# Design review: a nanobody against a DPANN PIN-family toxin

The target is a putative toxin-antitoxin system toxin component of the PIN family, from the DPANN group.

Target sequence: MTKIKAVLDTNIILSSIFWRGKEHEVVKKGLEGDYVLVTSKDIVDEVVRTLRDKFRFPEDKIEELLALLKNFCEIITIKTRLKIVTEDPTDDKIIETAVDGNADFIVTGDKHLLKLKEHKGIKIMSSGEFLELIGR

Starting nanobody (VHH), numbered sequentially along the chain: QVQLVEYGGGSVQAGGYLRLSCVASGSTFNIYDVGWYRQAPGKERELVASINMFDITNYADSVKGRFTISRDNAKNTVYLQMNSLKPEDTAVYYCAAENLVGRLRTYWGQGTQVTVSS

Computed backbone of the complex, before any changes:
């Protein structure tokens, strides 16, 4: 049985660090191996910049997070550049990662992405919807 | 392998305080998150407080302002300071650690009883 592949929106990764909600549970399930967490250098760089620049995390803690992501996630380099997928360039990297990473799902809280429902056979859903899907 | 042992449970009157300790041993270098959970008879186990590798803490609404989670990495110990205890806090309290050895895995202690009488 082939495991499900999912890309997580940057804010899901960030929220999982600060809050014990559905976003935390989604990330935890990926780290446990319940699905393949696919991400990209672009998404990881945005997480790192936000933690370093906005939240002033110590560099040793950022390096620990990077090691965790490298060990437990499939990290791809985006080769497909979509010029006009959404009105928000941040959303473009999520979709590009999912396309180039051959993901089955995109997990996001972004209403603009959620309205799309799917892109090229890749289903887009909330953290709650995704947890219901993988918990079955 | 991680082993967790809880200490500090007991009986107190409402308004009192207790301090629980969770002592970790074994392969403790890869602990990502440590949490305190509780389970009252007939109820599901619920998260009370947690502290992650970034020292970010989270609390259940029912204990905010009364309970404080902290840790001492030199002693591989996580504490739960419980102040202003209420009868509703009566439960078995469990420590759980998320450890990254191969894959993320959660390890549980055996639990310690906390009883708060009126």

All structures and binding outcomes described here come from computation, and none has been measured.

## CDR3 and the target's F72

L100->V in the binder's CDR3 is predicted to improve binding greatly. Both side chains rest against target L68 and F72, so the contacts do not explain the gain, though the shorter, less flexible valine may fit this hydrophobic surface more easily. This mutant becomes the parent sequence, which later mutants build on and are compared with until one scores above it.

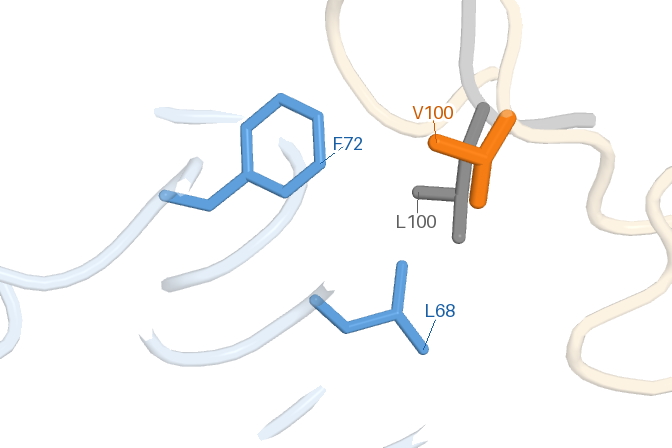
L100->V beside target L68 and F72, with the old side chain in gray, the new one in orange and target residues in blue. Here and below, any dashes link polar atoms that lie close in one sampled model; only those that persist from model to model count as bonds in the text.

G102->W scores far below the parent sequence. The CDR3 glycine only grazes target F72, and the mutant cannot be placed reliably on the target. There may be no room for an indole, or the loop may need glycine's backbone freedom.

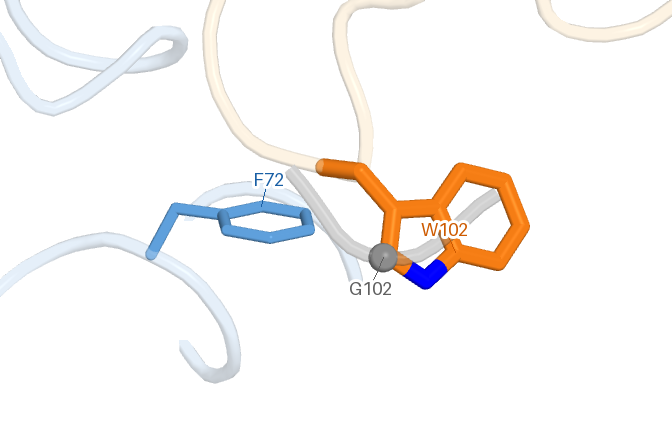
G102->W near target F72, overlaid on the pose of the parent sequence.

## CDR1, CDR2 and the target's helices

F54->W + N99->Q is expected to help binding, and both substitutions are carried forward. In CDR2, W54 keeps the phenylalanine's contacts with target I17, F57, K61 and L65, reaches L68 and hydrogen bonds to the K61 backbone. Binder R71 also no longer sits near the like charge of target K61. Position 99 in CDR3 makes no lasting contact either way, so the larger ring is the likelier cause, although it is not tested alone.

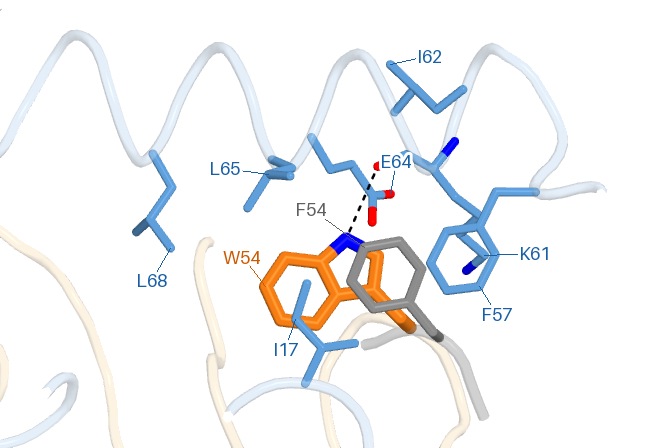
F54->W among target I17, F57, K61, L65 and L68.

With Y32->M in CDR1, predicted binding is reduced. Methionine touches target L31 and L68 as tyrosine does, so the cost may arise elsewhere. Binder S50 loses its hydrogen bond to target R20, and binder W54 loses its backbone hydrogen bond and its contact with L68. A new salt bridge from binder E98 to R20 apparently does not compensate.

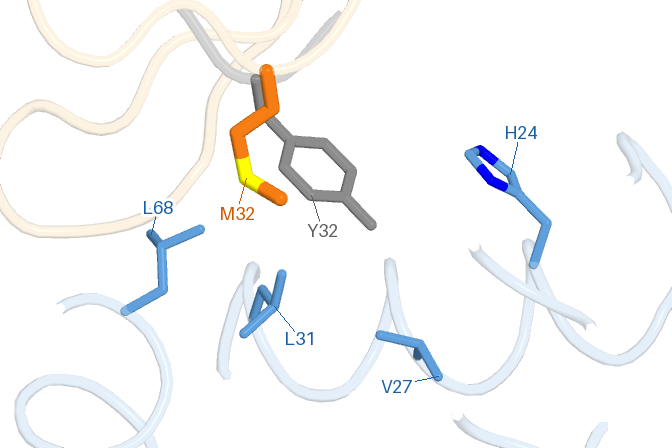
Y32->M with target H24, V27, L31 and L68.

D55->Y + N58->F is predicted to impair binding severely. In the parent sequence, CDR2 residue D55 forms a salt bridge with target K61, while N58 hydrogen bonds to the backbone of target F18 and R20. The aromatic replacements remove both the charge and the amide. The mutant has no dependable pose, and the two effects cannot be separated.

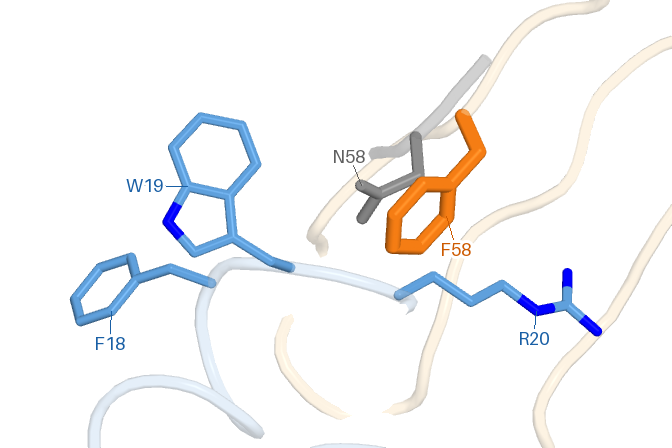
N58->F beside target F18, W19 and R20.

Y32->W + D33->V, both in CDR1, scores far below the parent sequence. The tryptophan leaves target L68 and lies along H24, V27, K28 and L31, while valine gives up the aspartate's salt bridge to target R20. Binder E98 picks up R20, but binder D55 loses target K61. Either the displaced ring or the missing charge could be responsible.

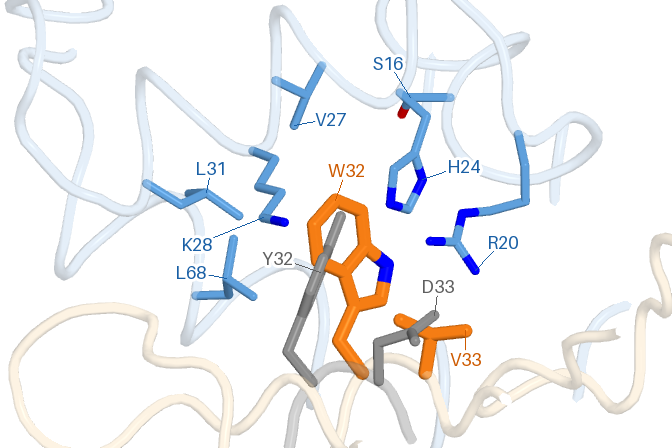
Y32->W + D33->V with target R20, H24, V27, K28, L31 and L68.

For Y32->N + W54->F + L104->I, predicted binding is sharply reduced. All three loops change: N32 loses the packing on target L31 and L68, F54 lacks the hydrogen bond to target K61, and I104 shifts toward target L68 and F72, losing its backbone pairing with L31. Binder R71 and E98 also come near like charges, so no single cause stands out.

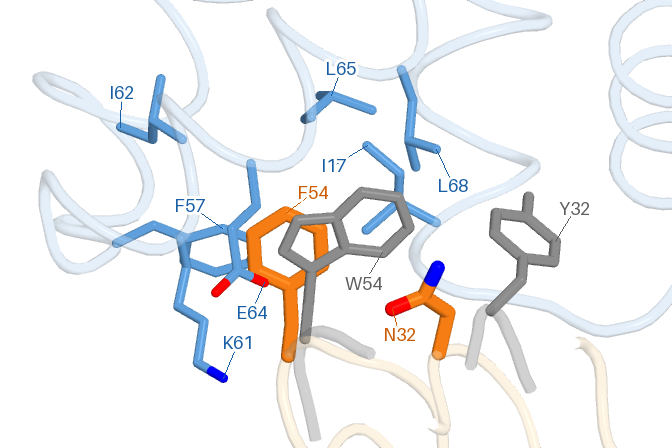
W54->F + Y32->N with target I17, F57, K61, L65 and L68.

## Around the target's K61

D55->N is expected to hurt binding badly. Asparagine is nearly the same size as aspartate but neutral, and the salt bridge to target K61 gives way to no stable contact. This suggests that the charge matters here, although packing by binder Y32, W54 and R103 also shifts.

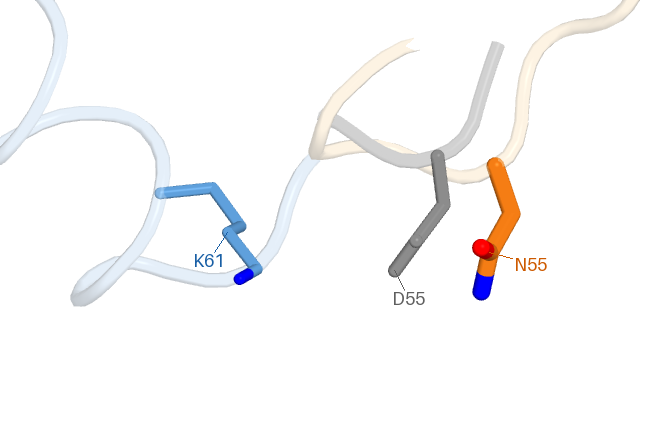
D55->N beside target K61.

D55->N + I56->L scores far below the parent sequence, with no trustworthy pose. Binder I56 normally lies against target I17 and F18. Because the substitution at 55 is so costly alone, this mutant shows only that leucine does not rescue it.

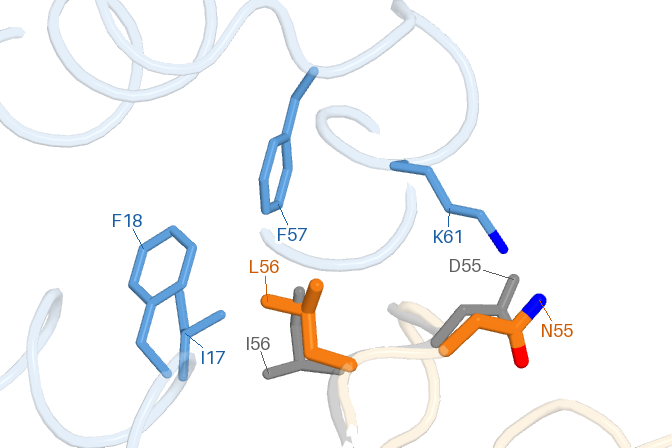
I56->L + D55->N, overlaid on the pose of the parent sequence, with target I17, F18, F57 and K61.

W54->F + V100->L is predicted to impair binding strongly. Both positions return to their starting residues. Binder L100 still meets target F72, while F54 loses target L68 and the K61 backbone, and the binder's D55 salt bridge disappears. The result agrees with the earlier gains at these positions without apportioning them.

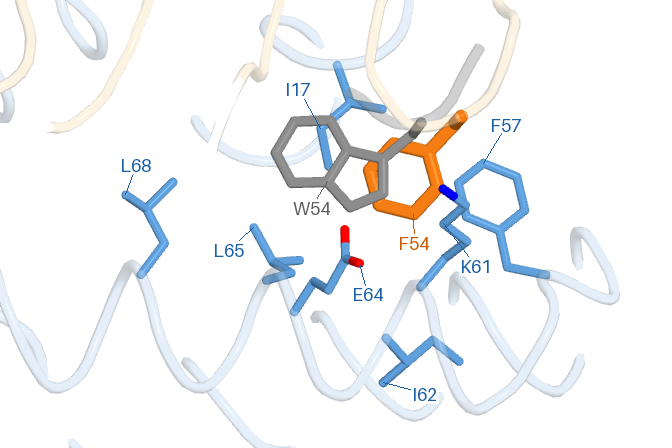
W54->F among target I17, F57, K61, L65 and L68.

## Around the target's L31 and E32

With F29->S + Y32->M + R103->N, predicted binding is improved, and this mutant becomes the parent sequence. In CDR3, R103 sits close to the like charge of target K3, whereas asparagine avoids that repulsion and hydrogen bonds to the backbone of target E32. In CDR1, M32 keeps target L31 and L68, and position 29 has no persistent contact before or after. Since methionine alone scores below tyrosine, N103 is a plausible source of the gain, but an indirect effect of S29 cannot be excluded.

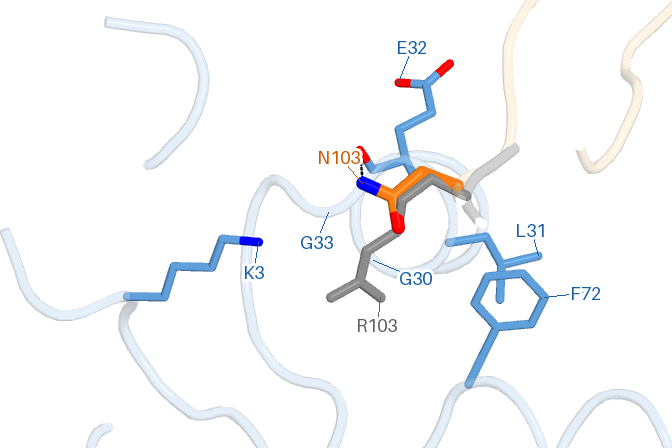
R103->N with target K3, L31, E32, G33 and F72.

M32->Q + S50->I + G102->F scores far below the new parent sequence. The polar Q32 loses most of the packing on target L31 and L68. In CDR2, I50 presses against target R20, and binder N58 loses its hydrogen bond to that residue's backbone. Binder F102 only brushes target F72 despite its size. Any of the three could contribute.

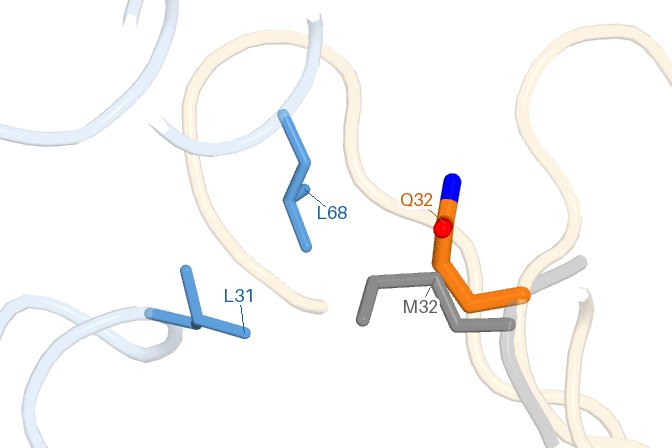
M32->Q beside target L31 and L68.

M32->G + W54->F + N103->R is expected to hurt binding greatly. Glycine offers no side chain to target L31 and L68, phenylalanine drops the hydrogen bond to target K61, and arginine returns a positive charge near target K3. The binder also loses its D55 salt bridge, the E98 bridge to target R20 and the L104 backbone pairing, suggesting a broad loosening.

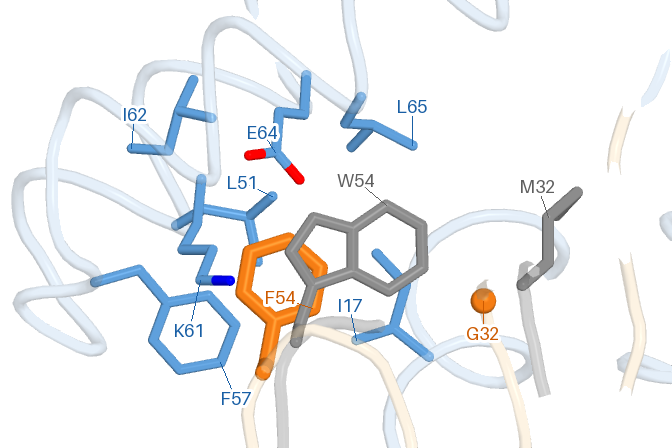
W54->F + M32->G with target I17, L51, F57, K61 and L65.

For W54->F + N103->R + L104->I, predicted binding is greatly reduced. Binder F54 again lacks its hydrogen bond, though R103 keeps the one to target E32. Binder I104 loses target K28 and the backbone pairing with L31, and binder M32 comes away from L31 and L68. Both mutants containing I104 lose this pairing, so branching next to the backbone may misalign the loop.

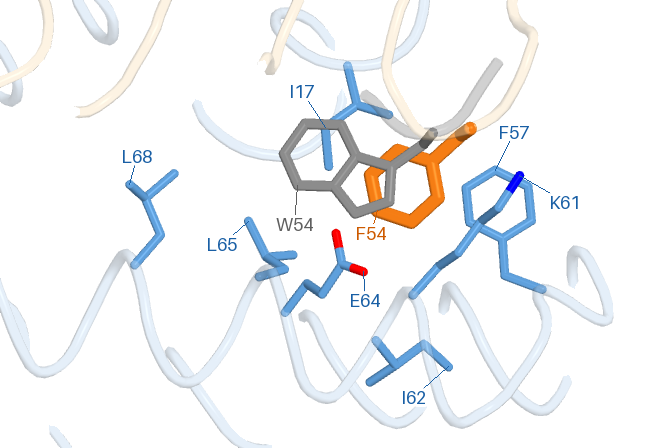
W54->F with target I17, F57, K61, I62, E64 and L65.

## The target's I17 to R20 segment and its neighbors

N58->R scores far below the parent sequence. The arginine lies against target F18, W19 and R20, but loses the asparagine's backbone hydrogen bonds and brings a positive charge next to R20. Packing alone seems a poor replacement for a small amide matched to exposed backbone.

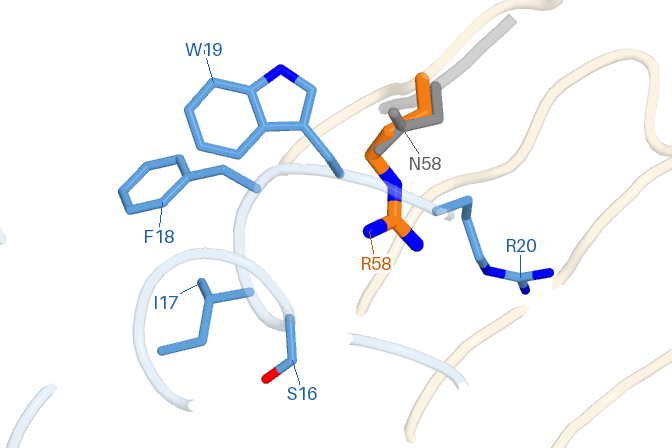
N58->R beside target S16, I17, F18, W19 and R20.

W54->F + I56->V + N103->R leaves predicted binding essentially unchanged, and the parent sequence stays. Binder F54 loses its hydrogen bond but reaches target I62, while V56 keeps target F18 and F57 and loses I17. Binder R103 approaches target K3 but adds packing on G33 and F72. The binder's D55 salt bridge also goes, so its loss is not always costly. This result points to M32->G and L104->I as the likelier liabilities in the mutants that share F54 and R103 with this one, unless V56 compensates here.

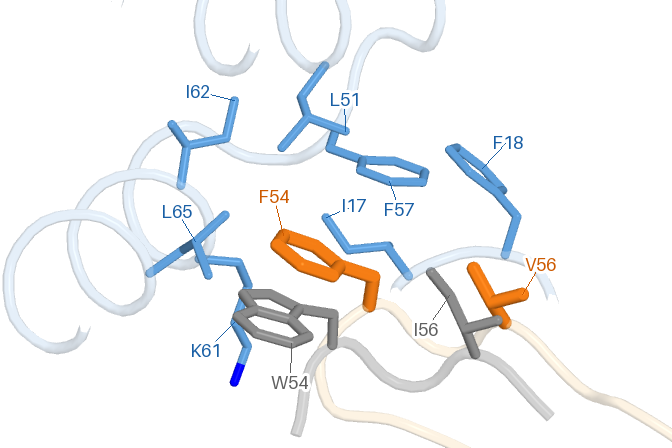
W54->F + I56->V among target I17, F18, F57, K61, I62 and L65.

E98->V is predicted to impair binding severely. The CDR3 glutamate forms salt bridges with target R20 and K28, and without it no convincing pose emerges. A short, nonpolar side chain presumably cannot satisfy this basic patch.

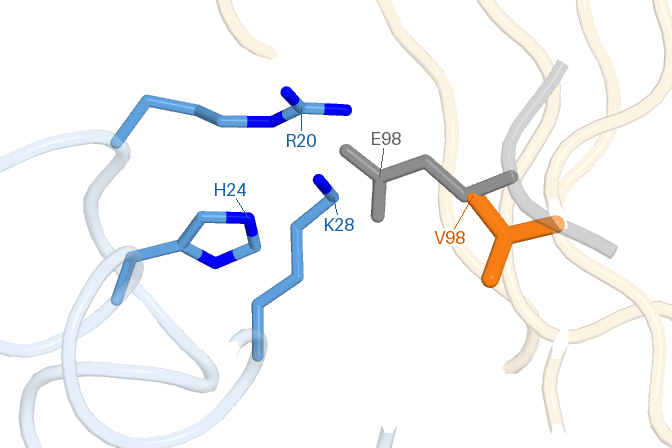
E98->V with target R20, H24 and K28.

## The whole interface

The best design carries F29->S + Y32->M + F54->W + N99->Q + L100->V + R103->N. It scores far above the starting nanobody, and its interface is predicted with confidence.

Final sequence: QVQLVEYGGGSVQAGGYLRLSCVASGSTSNIMDVGWYRQAPGKERELVASINMWDITNYADSVKGRFTISRDNAKNTVYLQMNSLKPEDTAVYYCAAEQVVGNLRTYWGQGTQVTVSS

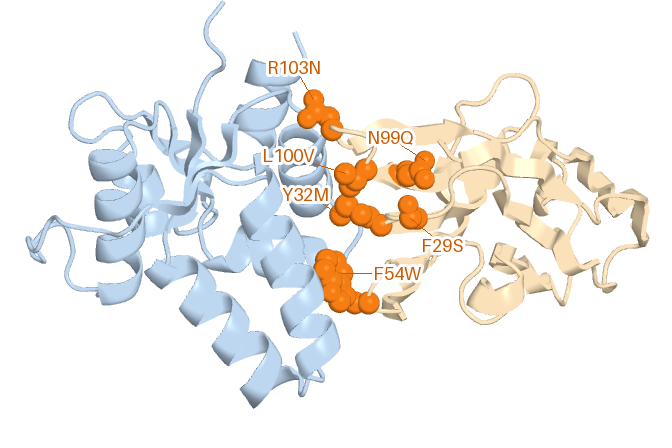
The final complex, with the target in pale blue, the binder in pale orange and side chains that differ from the start as orange spheres.

The predictions favor acidic binder residues facing the target's basic ones: D33 against R20, E98 against R20 and K28, and D55 against K61. Single substitutions support the acids at 55 and 98, as well as the small amide at 58, which engages the target's F18 and R20 backbone. Binder framework residues Y37 and L47 help surround R20.

On the hydrophobic surfaces, fit appears to matter more than bulk. The predictions favor valine over leucine at binder position 100, against target F72, and an aromatic ring at 54, against target I17, F57 and L65. Tryptophan adds a hydrogen bond there, although phenylalanine holds level in one combination. They also favor tyrosine or methionine at 32, leucine at 104 with its backbone paired to target L31, and, more tentatively, a neutral polar residue at 103.

For predicted binding, the clearest changes to avoid are removing the charge at binder position 55 or 98, placing arginine at 58 and placing tryptophan at 102. Glycine, amides or tryptophan at 32 and isoleucine at 104 also look unfavorable, though that evidence comes only from combined substitutions.